User: What chemical problem does this site on the cyanovirin-N domain-containing protein from Monilinia vaccinii-corymbosi pose?

The target: MAKLSSVLFVSASLLVSVTNAASGFLKSCDVGTLGYIAPKISISCGGVTKQLDMNTCIGNVGGKLVWGKTGFSGACRNCAISKNSLCCGECDEYGPPGNTKYGPPGNTINHNTCVTADDGIGYDSKKEELYC

The starting binder, a 93-residue minibinder: ESEYERKAKKLAEKYKEKLRAGDVKAADELRRKLNDLGEELGVVVLEQAKVQVEVLEEVLKELEEEGVDEKILEKLRKYIENKKEFIERLENN

Predicted starting complex, target first:
Amino acid sequence: MAKLSSVLFVSASLLVSVTNAASGFLKSCDVGTLGYIAPKISISCGGVTKQLDMNTCIGNVGGKLVWGKTGFSGACRNCAISKNSLCCGECDEYGPPGNTKYGPPGNTINHNTCVTADDGIGYDSKKEELYC
Amino acid sequence: ESEYERKAKKLAEKYKEKLRAGDVKAADELRRKLNDLGEELGVVVLEQAKVQVEVLEEVLKELEEEGVDEKILEKLRKYIENKKEFIERLENN
Repeated sequence: MAKLSSVLFVSASLLVSVTNAASGFLKSCDVGTLGYIAPKISISCGGVTKQLDMNTCIGNVGGKLVWGKTGFSGACRNCAISKNSLCCGECDEYGPPGNTKYGPPGNTINHNTCVTADDGIGYDSKKEELYC
Repeated sequence: ESEYERKAKKLAEKYKEKLRAGDVKAADELRRKLNDLGEELGVVVLEQAKVQVEVLEEVLKELEEEGVDEKILEKLRKYIENKKEFIERLENN
């Protein structure tokens, strides 16, 4: 009897942890004010400028920007906003992961990789915060 | 001429000298400094890319006329073309 209750409790805890996906911040924030000063984006939400450190939201996997990873700016450069996307002109394809700005000399570079910001960023109107 | 343009031309001359000598490792380090300089000076990324294409196309033209190793020339051509495509993305999309 008691062993089954413990298993159910653990399973319920895991389900709660998986359900927090971020998206859709452009429903609350003005895309026309979306800017980037490395490694942070900025945007006006309800007339107030909000910021988010994109190193907490995206990483570089094989030279491509990927949501749900971290540290993209360590391997990517020449990044700018293009409409509703953050695009980087160069990301190291096989360089060291994390916060290293460049991989070893001769490392292959992937070019022109983007993430669509609304796909991975949400706005919490109660806390008045961007999150990913 | 902006400060970035002036300094980028100086770095591009050193970059050219390293490619001429076949020192691709040193050349790659100078190309990376060109990126770092733009960020340090706070230059808008679109302007950085345009200046880099300008100075690197001059390097390519000179090295082609000198008959530098074709493997070196082809890598430089691809780098410039990729940067032109990125400029188009930022300007048109």

Reply: The binder must cover strands bearing small residues, such as the target's A80, C87 and G89, while accommodating charged neighbours, including E90 and K101. All structures and binding effects here come from prediction rather than laboratory measurement.

User: Take A to Q at position 49, F to L at 86 and R to L at 89. Which binds more tightly, this variant or the start?

Reply: The variant is predicted to, and becomes the parent. On helix 3, Q49 gains a hydrogen bond to target N78. On helix 4, L86 keeps only G89 from the broad target patch F86 covered, while L89 trades packing on C87, N112 and C114 for a backbone hydrogen bond to S82. The binder shifts, losing contact with target Y102 through R32 and P105 through K25. No edit can be credited alone.

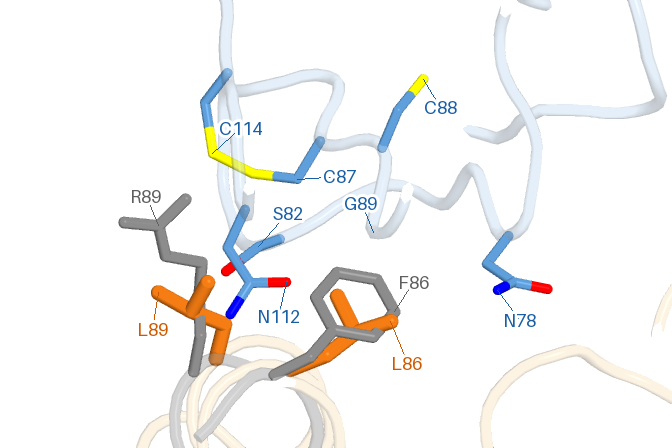
F to L at 86 and R to L at 89 near target G89 and S82, with old side chains gray, new ones orange and target residues blue. These views use one predicted model apiece and draw its polar contacts as dashes; the text counts only contacts that most of the models share.

User: Can D to N at position 28 with L to T at 89 out-bind the parent?

Reply: No, it is predicted to fall far short. N28, on helix 2, just grazes target P104. T89 keeps the S82 bond and adds one to target N112, but binder R31 loses its salt bridge to target E90. The edits' effects cannot be separated.

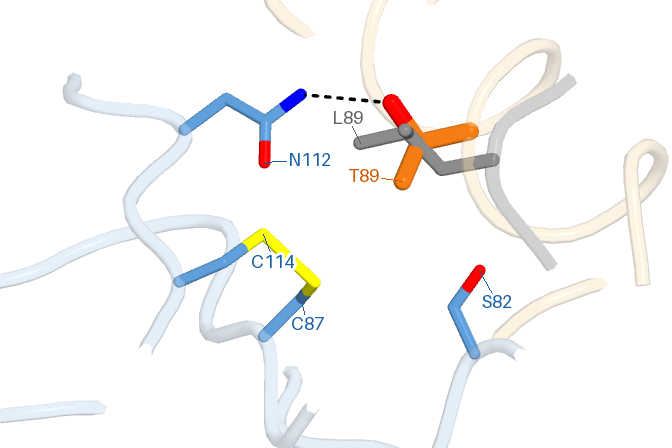
L to T at 89, with target S82, C87 and N112.

User: Do R to K at position 32, E to L at 85 and L to R at 86 make a better binder?

Reply: No, a much worse one in the prediction, with no reliable placement. In the parent, R32 on helix 2 has no steady partner and E85 on helix 4 only brushes target N112. Putting a long, charged residue where L86 meets target G89 may be the problem.

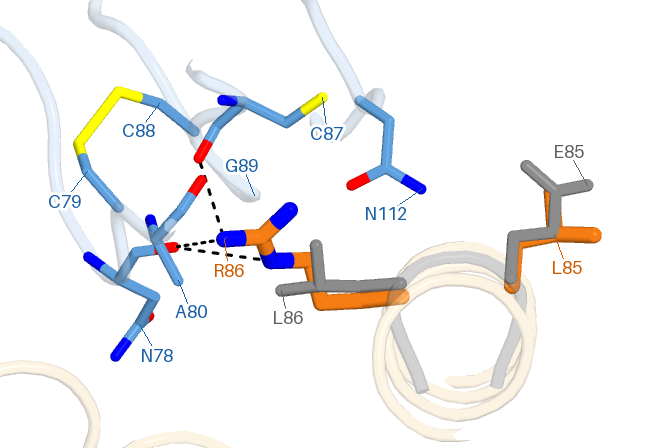
L to R at 86 and E to L at 85, with target G89 and N112.

User: With E to Y at position 85 and L to A at 90, does the binder still hold on as well?

Reply: No, its predicted hold is far weaker, and its position uncertain. L90 on helix 4 rests against target A80, which alanine may be too short to reach, though the bulky Y85 could also contribute.

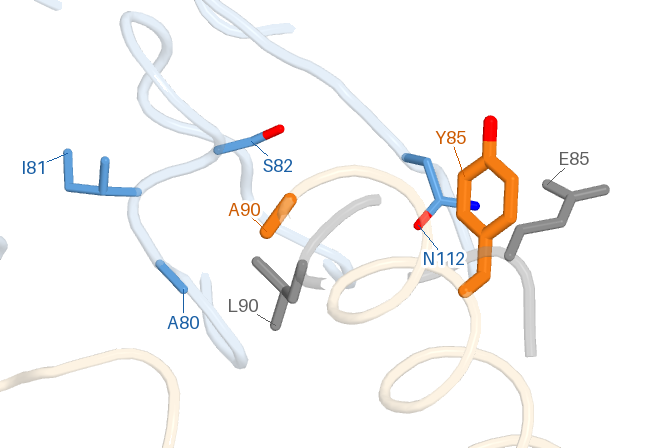
L to A at 90 and E to Y at 85, with target A80 and N112.

User: Which binds more tightly, the parent or a variant with L to W at position 86?

Reply: The parent, by a wide predicted margin. W86 reaches beyond target G89 to C87, C88 and N78, hydrogen-bonding to the N78 backbone. But the binder shifts, with L89 leaving target S82 and L90 leaving A80. The large ring seems to gain contacts at its neighbours' expense.

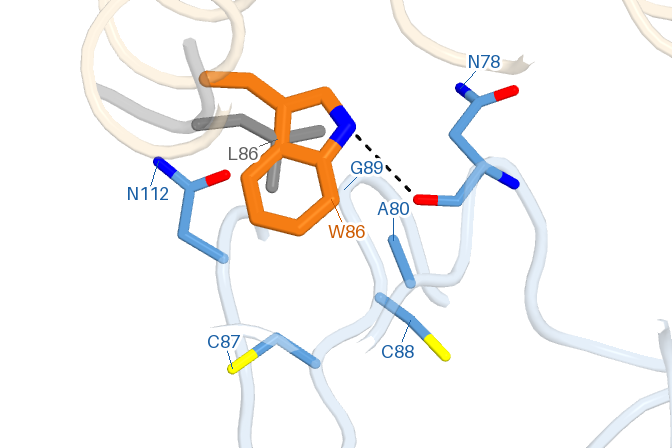
L to W at 86, with target N78, C87, C88 and G89.

User: Can Y to K at position 79, L to K at 86 and L to D at 89 beat the parent?

Reply: No, the variant is expected to bind far less well and finds no dependable pose. Helix 4 gives up Y79, which hydrogen-bonds to target E90, and both leucines. Burying their charged replacements would plausibly be costly, since charges prefer water.

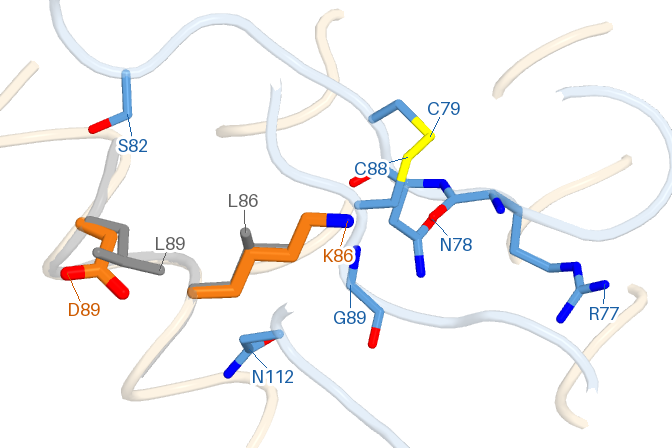
L to K at 86 and L to D at 89, overlaid on the earlier design's pose, near target G89 and S82.

User: Does R to D at position 32 improve the binder?

Reply: Yes, predicted binding improves, and this becomes the parent. The contacts don't explain why: R32 had no steady partner, D32 sits near the like-charged target E90, and binder R31 loses its salt bridge to E90. That bridge therefore appears dispensable.

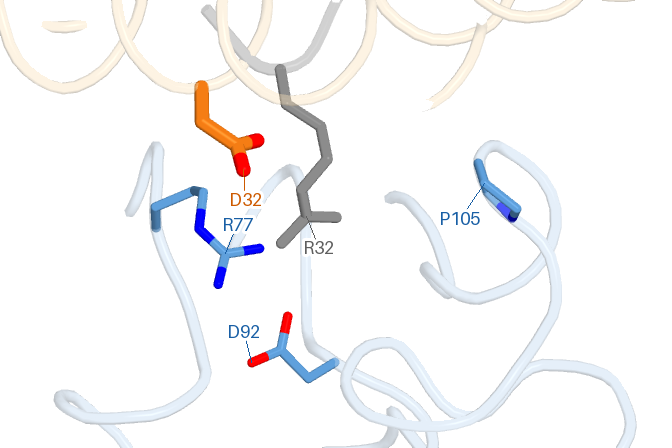
R to D at 32, with target R77, D92 and P105.

User: After Y to N at position 79 and N to L at 82, does it hold on as well?

Reply: No, it is predicted to hold less well. N79 loses the tyrosine's contacts with target E90 and H111. Also on helix 4, L82 still lies against H111 but lacks the asparagine's hydrogen bonds to H111 and N112. Either loss could matter.

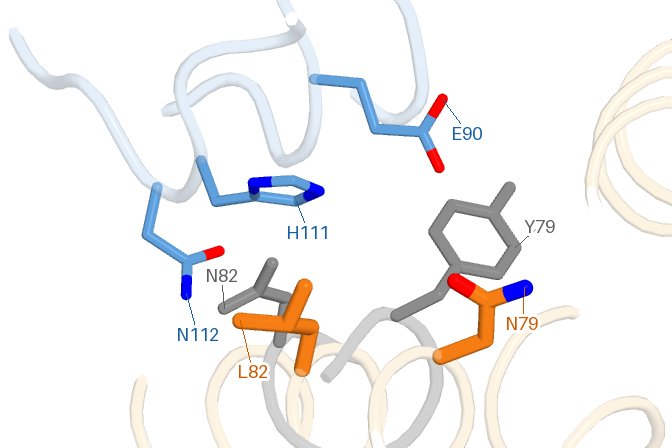
N to L at 82 and Y to N at 79, with target E90, H111 and N112.

User: Compare the parent with R to P at position 31 plus N to Y at 93. Which binds more tightly?

Reply: The prediction strongly favors the parent. R31 only skims target I109, but proline may distort helix 2. At the binder's tail, Y93 still touches target K83 but loses the hydrogen bond to its backbone and the contact with S82. Binder Y79 also leaves target E90.

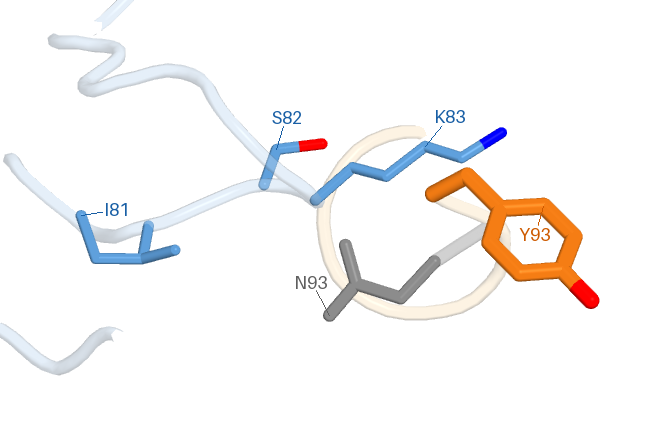
N to Y at 93, with target I81, S82 and K83.

User: Can K to E at position 10 with Y to E at 79 out-bind the parent?

Reply: Yes, it is predicted to, and both edits carry forward. Position 10, on helix 1, makes no steady contact either way, and E79 gives up the tyrosine's contacts with target E90 and H111. Binder D32 gains a backbone hydrogen bond to target Y102, while N93 loses its bond to K83. The contacts hardly explain the gain, but Y79 proves replaceable, hinting that N82 mattered more when both were changed.

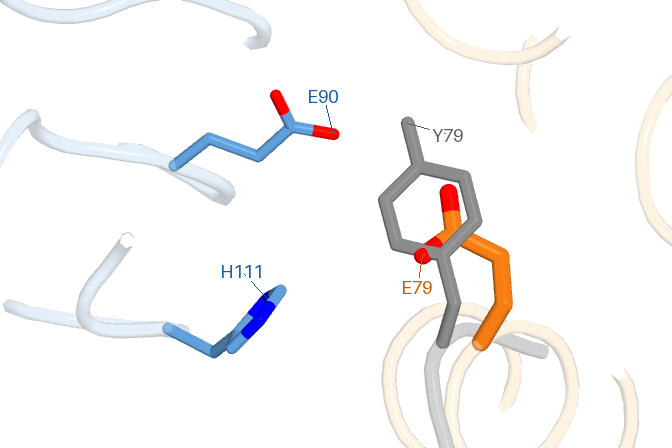
Y to E at 79, with target E90 and H111.

User: Do E to G at position 39, E to L at 85 and L to P at 89 make a better binder?

Reply: No, predicted binding is far worse, with no settled pose. Glycine removes the salt bridge from helix 2 to target K101, and proline replaces a leucine touching target S82 and C87. Both can destabilize helices, and the effect of L85 is hidden among them.

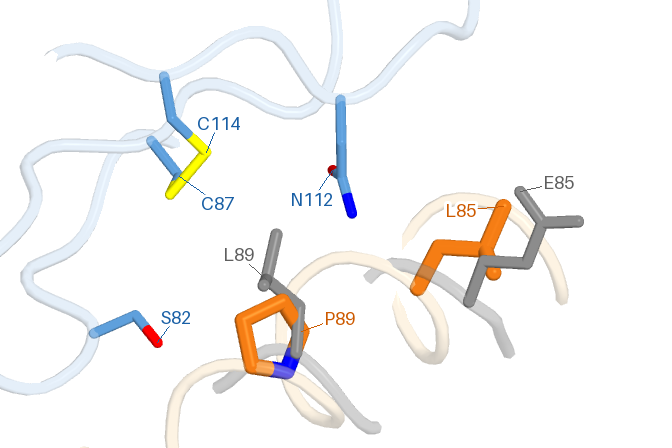
L to P at 89 and E to L at 85, with target S82, C87 and N112.

User: With N to Y at position 35, D to L at 36 and N to W at 93, is the hold as good?

Reply: No, it is modelled as far weaker, without a trustworthy placement. On helix 2, N35 hydrogen-bonds to target N78 and E90, while D36 pairs with K101 and bonds to Y102. Larger, greasier replacements probably disrupt this network. N93 has little contact to lose.

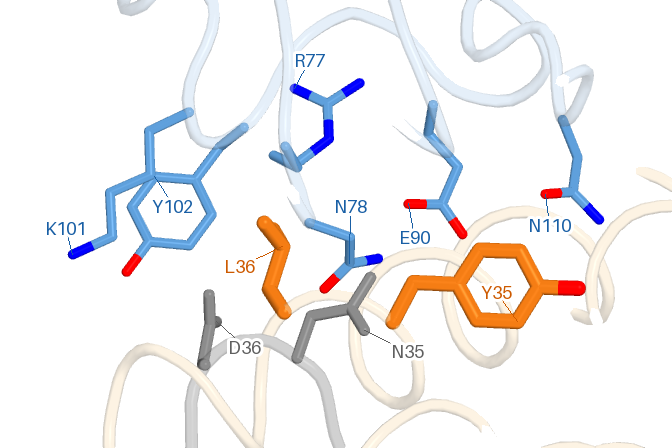
N to Y at 35 and D to L at 36, with target N78, E90, K101 and Y102.

User: Which binds more tightly, the parent or a variant with Q to Y at position 49 and E to K at 79?

Reply: The parent is predicted to, by far, and the variant has no clear pose. Q49 now only grazes target N78 and E79 has no steady partner, so lost contacts explain little. Crowding by tyrosine or the charge reversal might be responsible.

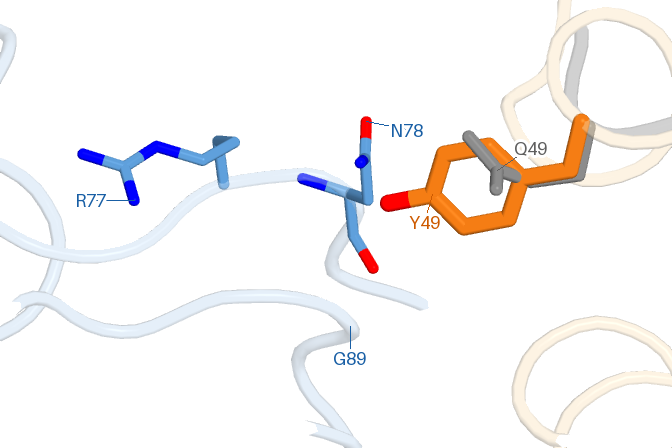
Q to Y at 49, overlaid on the earlier design's pose, with target R77, N78 and G89.

User: Can D to K at position 32, N to K at 35 and E to K at 39 beat the parent?

Reply: No, the prediction is far poorer and the docking uncertain. These lysines replace partners of target Y102, N78, E90 and K101. A positive face on helix 2 would plausibly repel target K101 and R77.

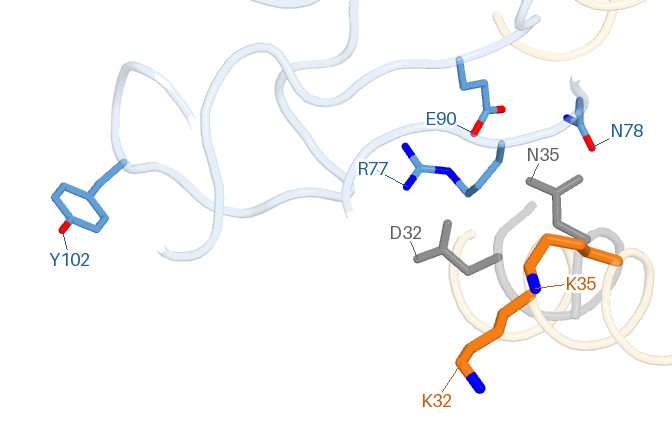
N to K at 35 and D to K at 32, with target R77, N78, E90 and Y102.

User: Do D to A at position 32, N to K at 82 and E to H at 85 improve it?

Reply: No, it is expected to bind much worse and cannot be placed confidently. It gives up D32, which lies on target Y102, and N82, which bonds to target H111 and N112. Either could matter, and H85 is not tested alone.

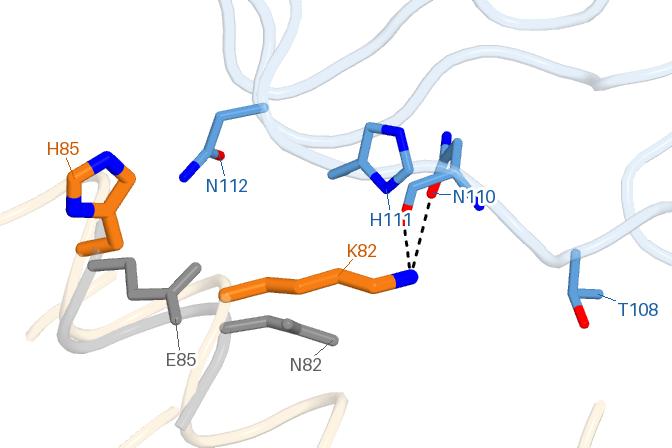
N to K at 82 and E to H at 85, with target H111 and N112.

User: With L to T at position 86, does it hold on as well?

Reply: No, the predicted hold is far weaker. T86 swaps packing on target G89 for a hydrogen bond to N112, which binder L89 now also touches. Binder N35 loses its bond to target N78, and N82 its bond to N112. Threonine seems too short and polar here, as tryptophan seemed too large.

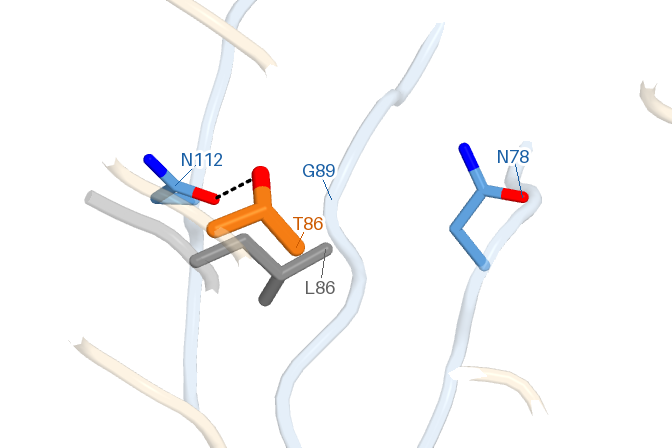
L to T at 86, with target N78, G89 and N112.

User: Which design is best overall, and what does this target want?

Reply: The best is the parent carrying K to E at 10, R to D at 32, A to Q at 49, Y to E at 79, F to L at 86 and R to L at 89. It is predicted to bind far better than the start, with a confidently modelled interface.

Its sequence: ESEYERKAKELAEKYKEKLRAGDVKAADELRDKLNDLGEELGVVVLEQQKVQVEVLEEVLKELEEEGVDEKILEKLRKEIENKKELIELLENN

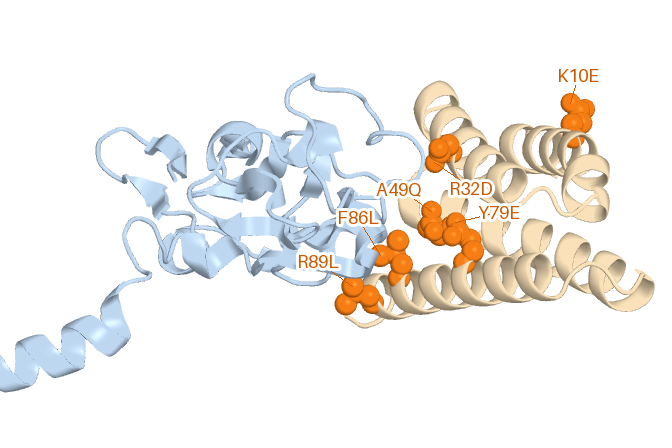
The whole final complex, with the target pale blue, the binder pale orange and side chains that differ from the start as orange spheres.

The predictions favor moderately sized nonpolar side chains against the target's strands: binder L86 on G89, L89 on C87, L90 on A80, and the unedited V45 on N78 and A80. They also favor polar partners alongside: binder N35 for target N78 and E90, N82 for H111 and N112, and acidic D32, D36 and E39 along the loop bearing K101 and Y102.

The clearest evidence, from single edits, supports leucine over tryptophan or threonine at 86, and aspartate over arginine at 32. Combined edits argue more tentatively against charge at 86, lysines on helix 2's binding face, and proline or glycine within the helices. An added hydrogen bond is not enough if neighbouring contacts are lost.